Mutating a nanobody against YlqD

Target, the YlqD protein: MQIIKKVLIKQIVTEKSKEKLRNSFNDHKKRLEQECQQLRFEQRKLENKRNMSKQELSQRFQQEIKNRKEKMKLVDFKIEQLDILETGSEITEKEVEALVEVKEGSHWDKIMEESAIVIEDDVVTRIDE

Starting binder, a nanobody (VHH): EVQLVESGGGLVQPGGSLRLSCAASGRTDSIYIMAWFRQAPGQEREFVAGIDLKGDRTLYADSVRGRFTNSRDNSKNTLYLQMNSLRAEDTAVYYCAADTLLSYYLMNNPKAFEYWGQGTLVTVSS

Predicted structure:
Amino acid sequence: MQIIKKVLIKQIVTEKSKEKLRNSFNDHKKRLEQECQQLRFEQRKLENKRNMSKQELSQRFQQEIKNRKEKMKLVDFKIEQLDILETGSEITEKEVEALVEVKEGSHWDKIMEESAIVIEDDVVTRIDE
Amino acid sequence: EVQLVESGGGLVQPGGSLRLSCAASGRTDSIYIMAWFRQAPGQEREFVAGIDLKGDRTLYADSVRGRFTNSRDNSKNTLYLQMNSLRAEDTAVYYCAADTLLSYYLMNNPKAFEYWGQGTLVTVSS
């Protein structure tokens, strides 16, 4: 008889996995910086074409730039937390479902124990059944 | 930008059920992770459940595992939290959160989430 069991997916922190995430975060920061540059350019363009209040335009663009800068601070926080992670530690990434065989002679305590699949750099390195 | 709006909170007796909804709007194609957090009076905001970008895999806090079910309707950009066997300890404001970066090591950390809803109150009382 087969039953459904929850299985944890754990990632081992490696220097390679840290670098991959760090690069992704830095790429996101670069895009936010480019968005700030584009906003400053668009502000100047509109101020040259309009007889409207430059004060209103400046306030709107300053808020948009501030929002991007706040998002950049969030990315910095994620990088800081990433750098603190100890290489070799296991972090639960998600849960998946698996089919588990239950038959006469099975150890019920083992079947009911939390199972895990441990991944290191895209390779399954341990299975805790 | 992404906006999140929670609904479905209310008053329920112990052992009862509620279903919370979180409607996402705006640039929802940029969302990688969605999660539920809750905050009881005088306590820190705590993780309840999260979903990765596939929407069919979830992570649960130990206190709710087996009682709460997280699910997502991609066609409506809506995250659901089905709460069964409710207890007085589940009384809290429930918040929906979303993030545009994959940071699995921070899924349970509210400081890592970029977007937040306004919250919906769940009260479990006799």

The site spanned target helices and strands. On the helices, the binder's CDR3 loop met hydrophobic Leu21, Phe25 and Leu82 and charged Lys71 and Lys78. On the strands, CDR3 reached Ile91, while CDR2 lay against Lys94 and Glu95. Residues are numbered sequentially along each chain, not by an antibody scheme, and all mutations were in the binder. Structures and binding effects alike were computed and would need confirming by experiment.

1. F113I replaced a CDR3 phenylalanine that only grazed target Leu74. With it, the binder was predicted to bind less readily than the starting design, which remained the incumbent. Ile113 brushed target Leu74 and Lys78, and the binder adopted a different pose. The aromatic ring may have supported the loop's shape more than it touched the target.

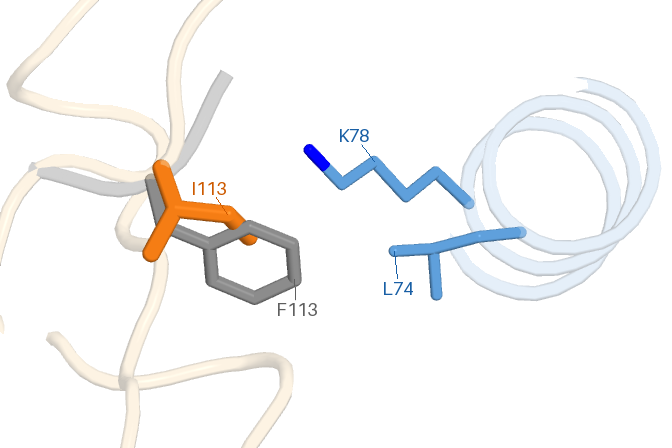
F113I near target Leu74 and Lys78, with the old binder laid onto the new pose; the old side chain is gray, the new one orange and target residues blue. In every panel, a dashed line is a polar contact in that particular model; the text counts only contacts that most of the models share.

2. Y105W enlarged a CDR3 tyrosine that packed against target Leu21, Phe25, Gln81, Leu82, Leu85 and Ile91 and hydrogen-bonded to the Lys78 backbone. The variant probably bound worse, by the prediction, and was dropped. Trp105 kept the hydrophobic partners but lost Gln81 and the hydrogen bond. Despite new contacts elsewhere in CDR3, binder residues 58 to 60 lost their hold on target Glu95, suggesting that the larger ring reseated the binder.

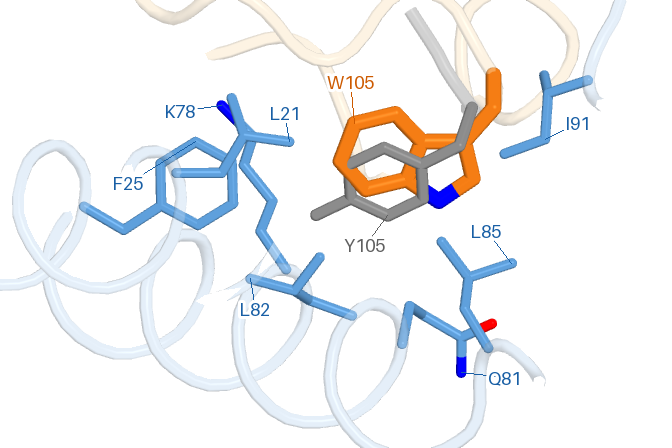
Y105W among target Leu21, Phe25, Lys78, Gln81, Leu82, Leu85 and Ile91.

3. L101S/Y104V/Y105N changed Tyr105 and two more CDR3 residues. Leu101 had rested on target Phe25 and His28, and Tyr104 on Gln11, Leu21, Ile91 and Glu93. The combination greatly weakened the modelled interaction and was discarded. No reliable pose emerged. Shrinking three large side chains presumably removed too much nonpolar packing, though their separate costs were unknown.

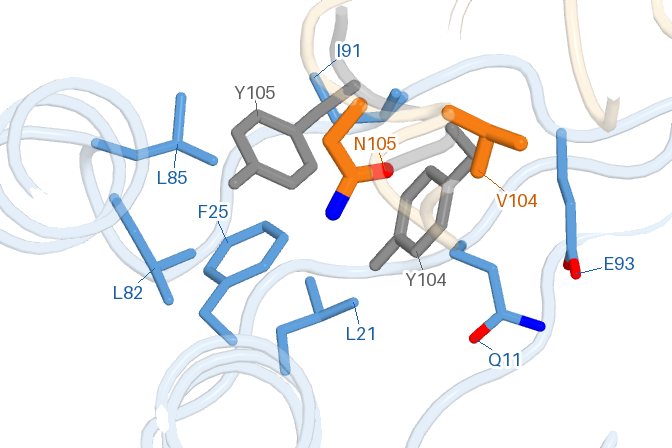
Y105N and Y104V with target Gln11, Leu21, Phe25, Leu82, Leu85, Ile91 and Glu93.

4. L102E put a charge in CDR3 where leucine had lightly touched target Leu21 and Phe25. What it produced was far weaker predicted binding, and the incumbent stood. The variant could not be placed with confidence. A carboxylate pays heavily for leaving water, and these nonpolar neighbours probably offered little in return.

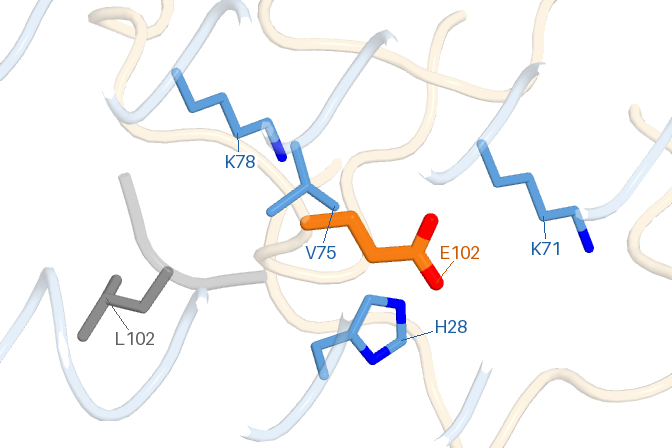
L102E with target His28, Lys71, Val75 and Lys78, the variant laid onto the earlier design's pose.

5. Y32N altered a CDR1 residue with no lasting target contact. It was a predicted gain for binding and became the incumbent. Asn32 made no steady contact either, but the interface rearranged. Binder Leu59 moved to target Thr92, Leu102 packed on Lys78, and Tyr105 hydrogen-bonded to Ser17, while residues 58 to 60 lost contacts with Glu95. The benefit was presumably indirect, perhaps through how the loops settled.

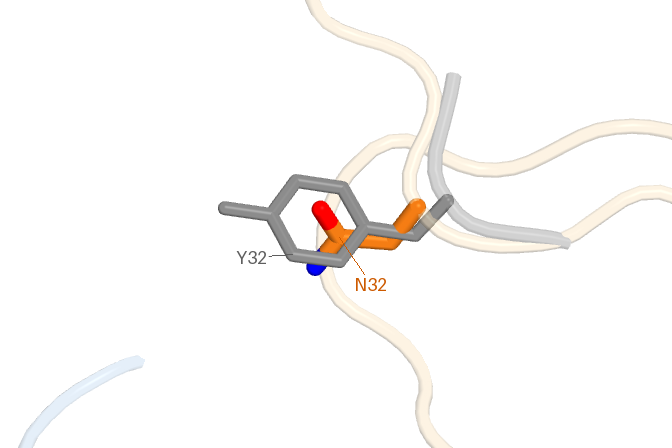
Y32N, with no target residue near enough to draw.

6. S103T added a methyl group to a CDR3 serine that skimmed target Leu21. In a word, the predicted result was better, and the mutation joined Y32N in the incumbent. Thr103 still only skimmed Leu21, and binder Tyr105 lost its packing on target Ser17, though not the hydrogen bond. The contacts did not explain the gain; a branched side chain may have steadied the loop.

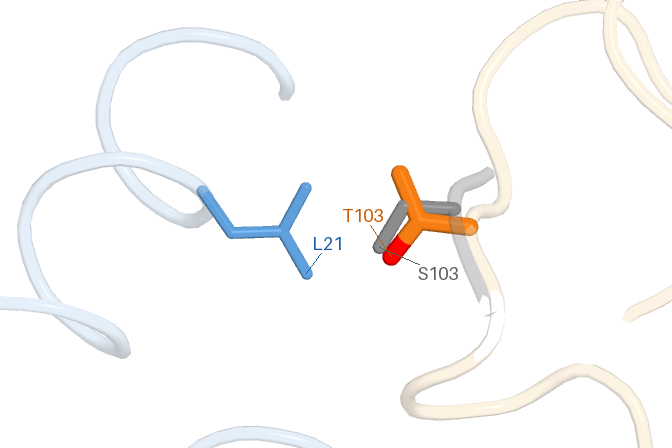
S103T beside target Leu21.

7. T58D/Y104N/L106N touched both CDR2 and CDR3. Thr58 had grazed target Lys94 and Glu95, Tyr104 had packed on Gln11, Ile91 and Glu93, and Leu106 on Phe25, Lys78 and Gln81. The binder was now expected to bind far less readily, so none was kept. Asp58 had no steady contact, and Asn106 merely brushed Gln81. Asn104 kept Glu93 and hydrogen-bonded to the target's Thr92 backbone, but left Gln11 and Ile91. One new hydrogen bond apparently could not repay the lost packing.

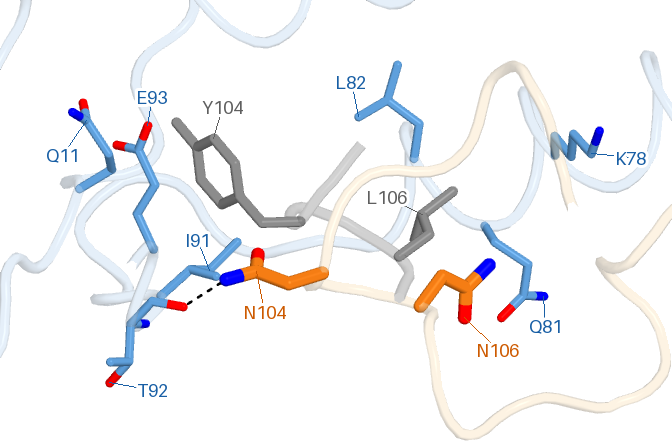
Y104N and L106N with target Gln11, Lys78, Gln81, Leu82, Ile91, Thr92 and Glu93.

8. Y105Q replaced the ring that now lay against target Val13, Leu21, Leu82, Leu85 and Ile91 and hydrogen-bonded to Ser17. The modelled variant probably bound worse and was set aside. Gln105 preserved the hydrogen bond but packed only on Leu85, and binder Arg57 traded target Glu93 and Lys94 for Gln11 and Asp122. Together with Y105W, this suggested that the pocket suited a ring of tyrosine's size bearing a polar tip.

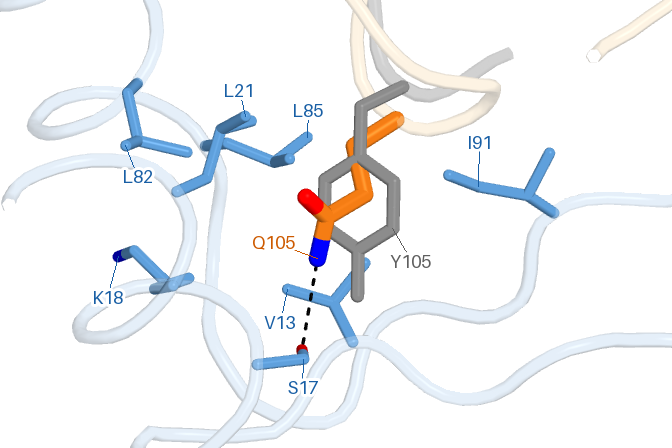
Y105Q among target Val13, Ser17, Lys18, Leu21, Leu82, Leu85 and Ile91.

9. T58F enlarged the CDR2 threonine that lightly touched target Lys94 and Glu95. It left the predicted interaction essentially alone, and the incumbent kept threonine. Phe58 touched the same pair just as lightly, so its ring probably found nothing to fill.

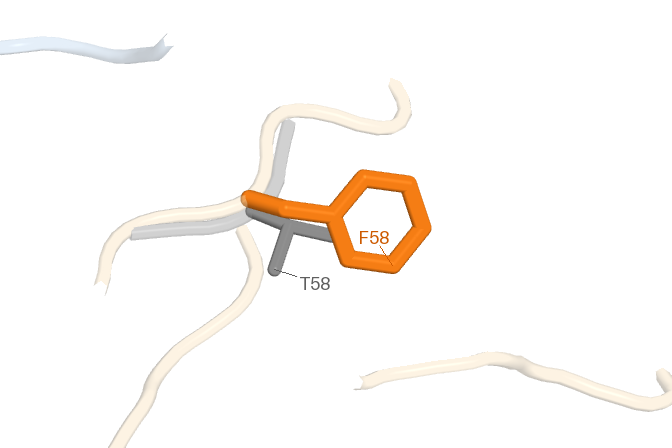
T58F, with no target residue within drawing range.

10. L102E was tried again, now that Leu102 packed on target Lys78. It produced weaker computed binding and was not retained. Glu102 lay against target Leu21 and formed no salt bridge with the lysine. The pose shifted, with binder Thr103 picking up target Phe25 and Lys78, and Leu59 losing Thr92. As in trial 4, a charge near hydrophobic surface was the likely cost.

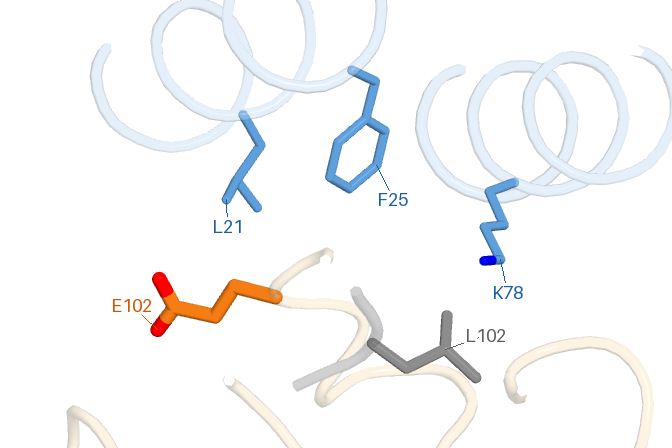
L102E with target Leu21, Phe25 and Lys78.

11. R57S/L101E/Y104E removed a positive charge and added two negative ones. Arg57 had packed on target Glu93 and Lys94, forming a salt bridge with the first while close to the like charge of the second. Leu101 had covered target Phe25, His28 and Lys78, and Tyr104 had covered Gln11, Ile91 and Glu93. The set was a large predicted loss for binding and was dropped. No dependable pose was found. Glutamates facing Phe25, Ile91 and acidic Glu93 were plausible causes, but none was tested alone.

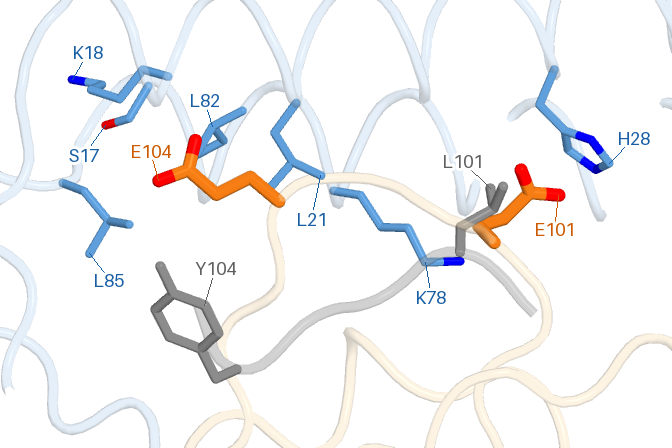
L101E and Y104E with target Ser17, Lys18, Leu21, His28, Lys78, Leu82 and Leu85, the variant laid onto the earlier design's pose.

12. G55D/R57S/K111N changed Arg57 again, along with Gly55, which had no steady contact, and Lys111, which packed on target Phe77. The prediction came out better, and all three entered the incumbent. Asp55 formed a salt bridge with target Lys94. Ser57 still packed on that lysine, shedding both the repulsion and the Glu93 salt bridge, and Asn111 stayed on Phe77. Better charge matching around Lys94 was a reasonable explanation, though no single mutation could be credited.

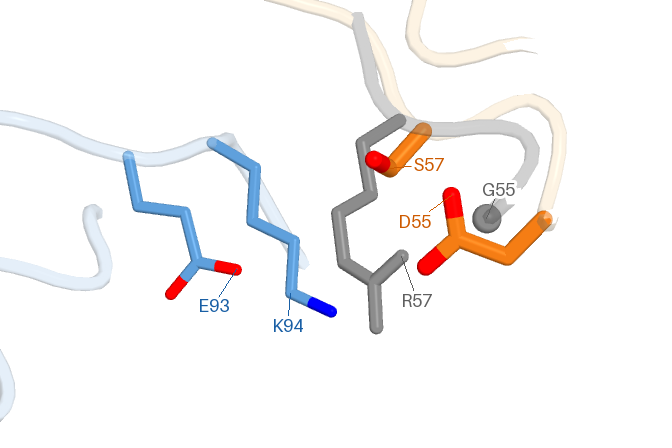
R57S and G55D beside target Glu93 and Lys94.

13. D55S/L106F/Y115G replaced the aspartate paired with target Lys94, the leucine on Phe25, Lys78 and Gln81, and a tyrosine that grazed Lys71. The binder was now predicted to bind less readily, and the incumbent stayed. Ser55 and Gly115 made no steady contacts. Phe106 exchanged target Lys78 for Leu82, and binder Asn109 lost a hydrogen bond to Gln81. The missing salt bridge may have mattered, but so may the other changes.

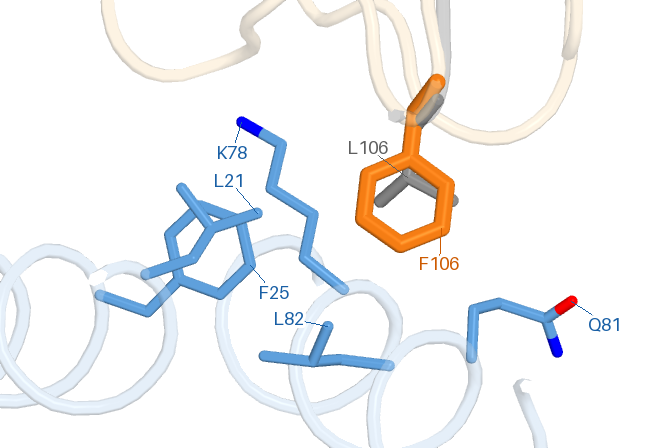
L106F with target Leu21, Phe25, Lys78, Gln81 and Leu82.

14. L53V shortened a CDR2 residue that had no persistent target contact. The variant probably bound about equally in the model and was not adopted. Val53 also stayed clear of the target, which likely explained the indifference.

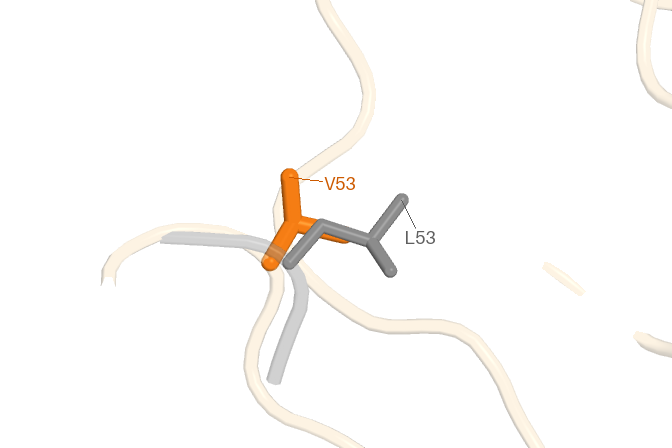
L53V, with no target residue close enough to show.

15. D99E lengthened the CDR3 acid that formed a salt bridge with target Lys78. It greatly weakened the predicted interaction, so aspartate stayed. Glu99 kept the bridge, but packing was lost between binder Leu102 and target Lys78, Tyr105 and Val13, and Arg65 and Glu95. New contacts with target Phe25 and Lys94 evidently did not compensate. The extra methylene may have nudged the loop out of its fit.

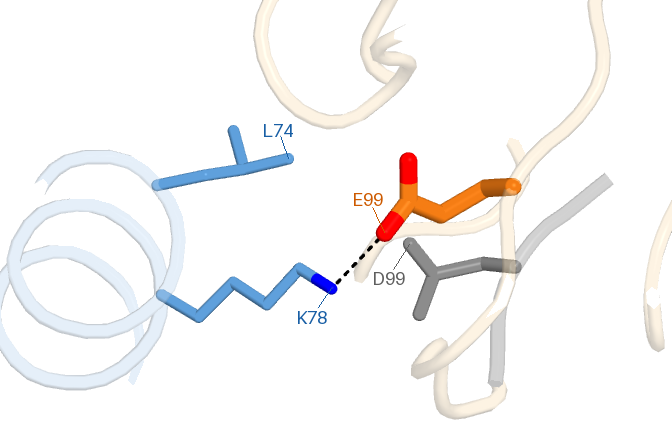
D99E with target Leu74 and Lys78.

16. F113Y added a hydroxyl to the ring that grazed target Leu74. The computed effect was roughly neutral, and phenylalanine was retained. Tyr113 grazed the same leucine, while binder Arg65 lost its packing on target Glu95. Set beside F113I, this suggested that keeping an aromatic ring was what counted.

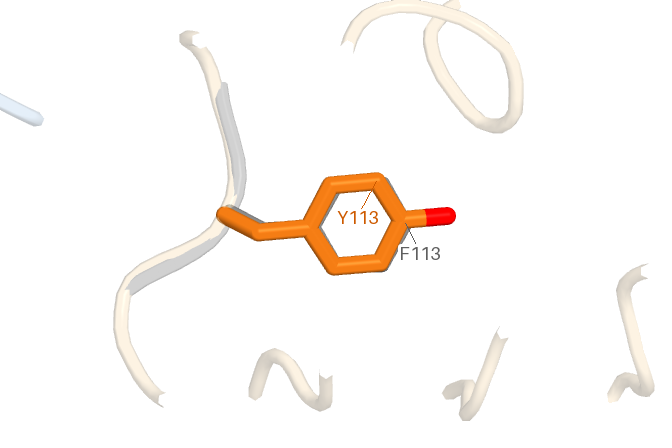
F113Y, with no target residue near enough to appear.

The best design came from trial 12 and carried Y32N/G55D/R57S/S103T/K111N. It had a confidently modelled interface and was predicted to bind far better than the start.

Final binder: EVQLVESGGGLVQPGGSLRLSCAASGRTDSINIMAWFRQAPGQEREFVAGIDLKDDSTLYADSVRGRFTNSRDNSKNTLYLQMNSLRAEDTAVYYCAADTLLTYYLMNNPNAFEYWGQGTLVTVSS

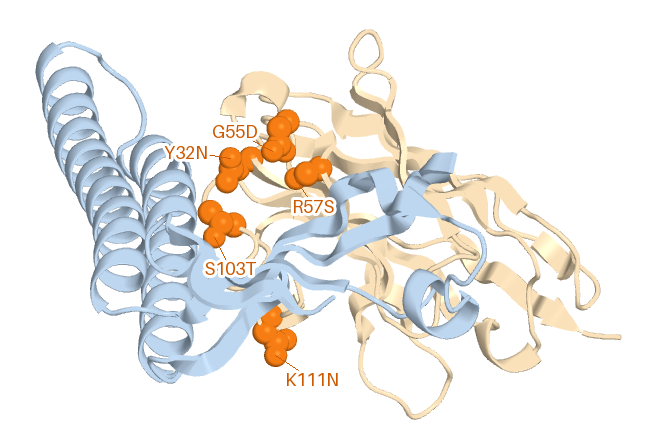
The whole final complex, with the target pale blue, the binder pale orange and side chains that differ from the start as orange spheres.

For this target, the predictions favored a hydrophobic CDR3 flanked by matched charges. Binder Tyr105 filled the pocket of target Val13, Leu21, Leu82, Leu85 and Ile91 and hydrogen-bonded to Ser17. Around it, leucines at 101, 102 and 106 covered target Phe25, His28, Lys78 and Gln81, and Tyr104 lay on Ile91, although only Leu102 of these four was tested alone.

Binder acids met the target's lysines: Asp99 paired with Lys78, Asp55 with Lys94, and Glu1 and Glu114 with Lys71. Binder Arg65 formed salt bridges with target Glu95 and Glu114. The predictions also favored Asn32, Thr103, an aromatic ring at 113 and, as a set with Asp55, Ser57 and Asn111. Positions 53 and 58 tolerated the single swaps tried. The predictions argued against small or charged replacements for CDR3's packing residues, tryptophan or glutamine at 105, and glutamate at 99, even with its salt bridge intact.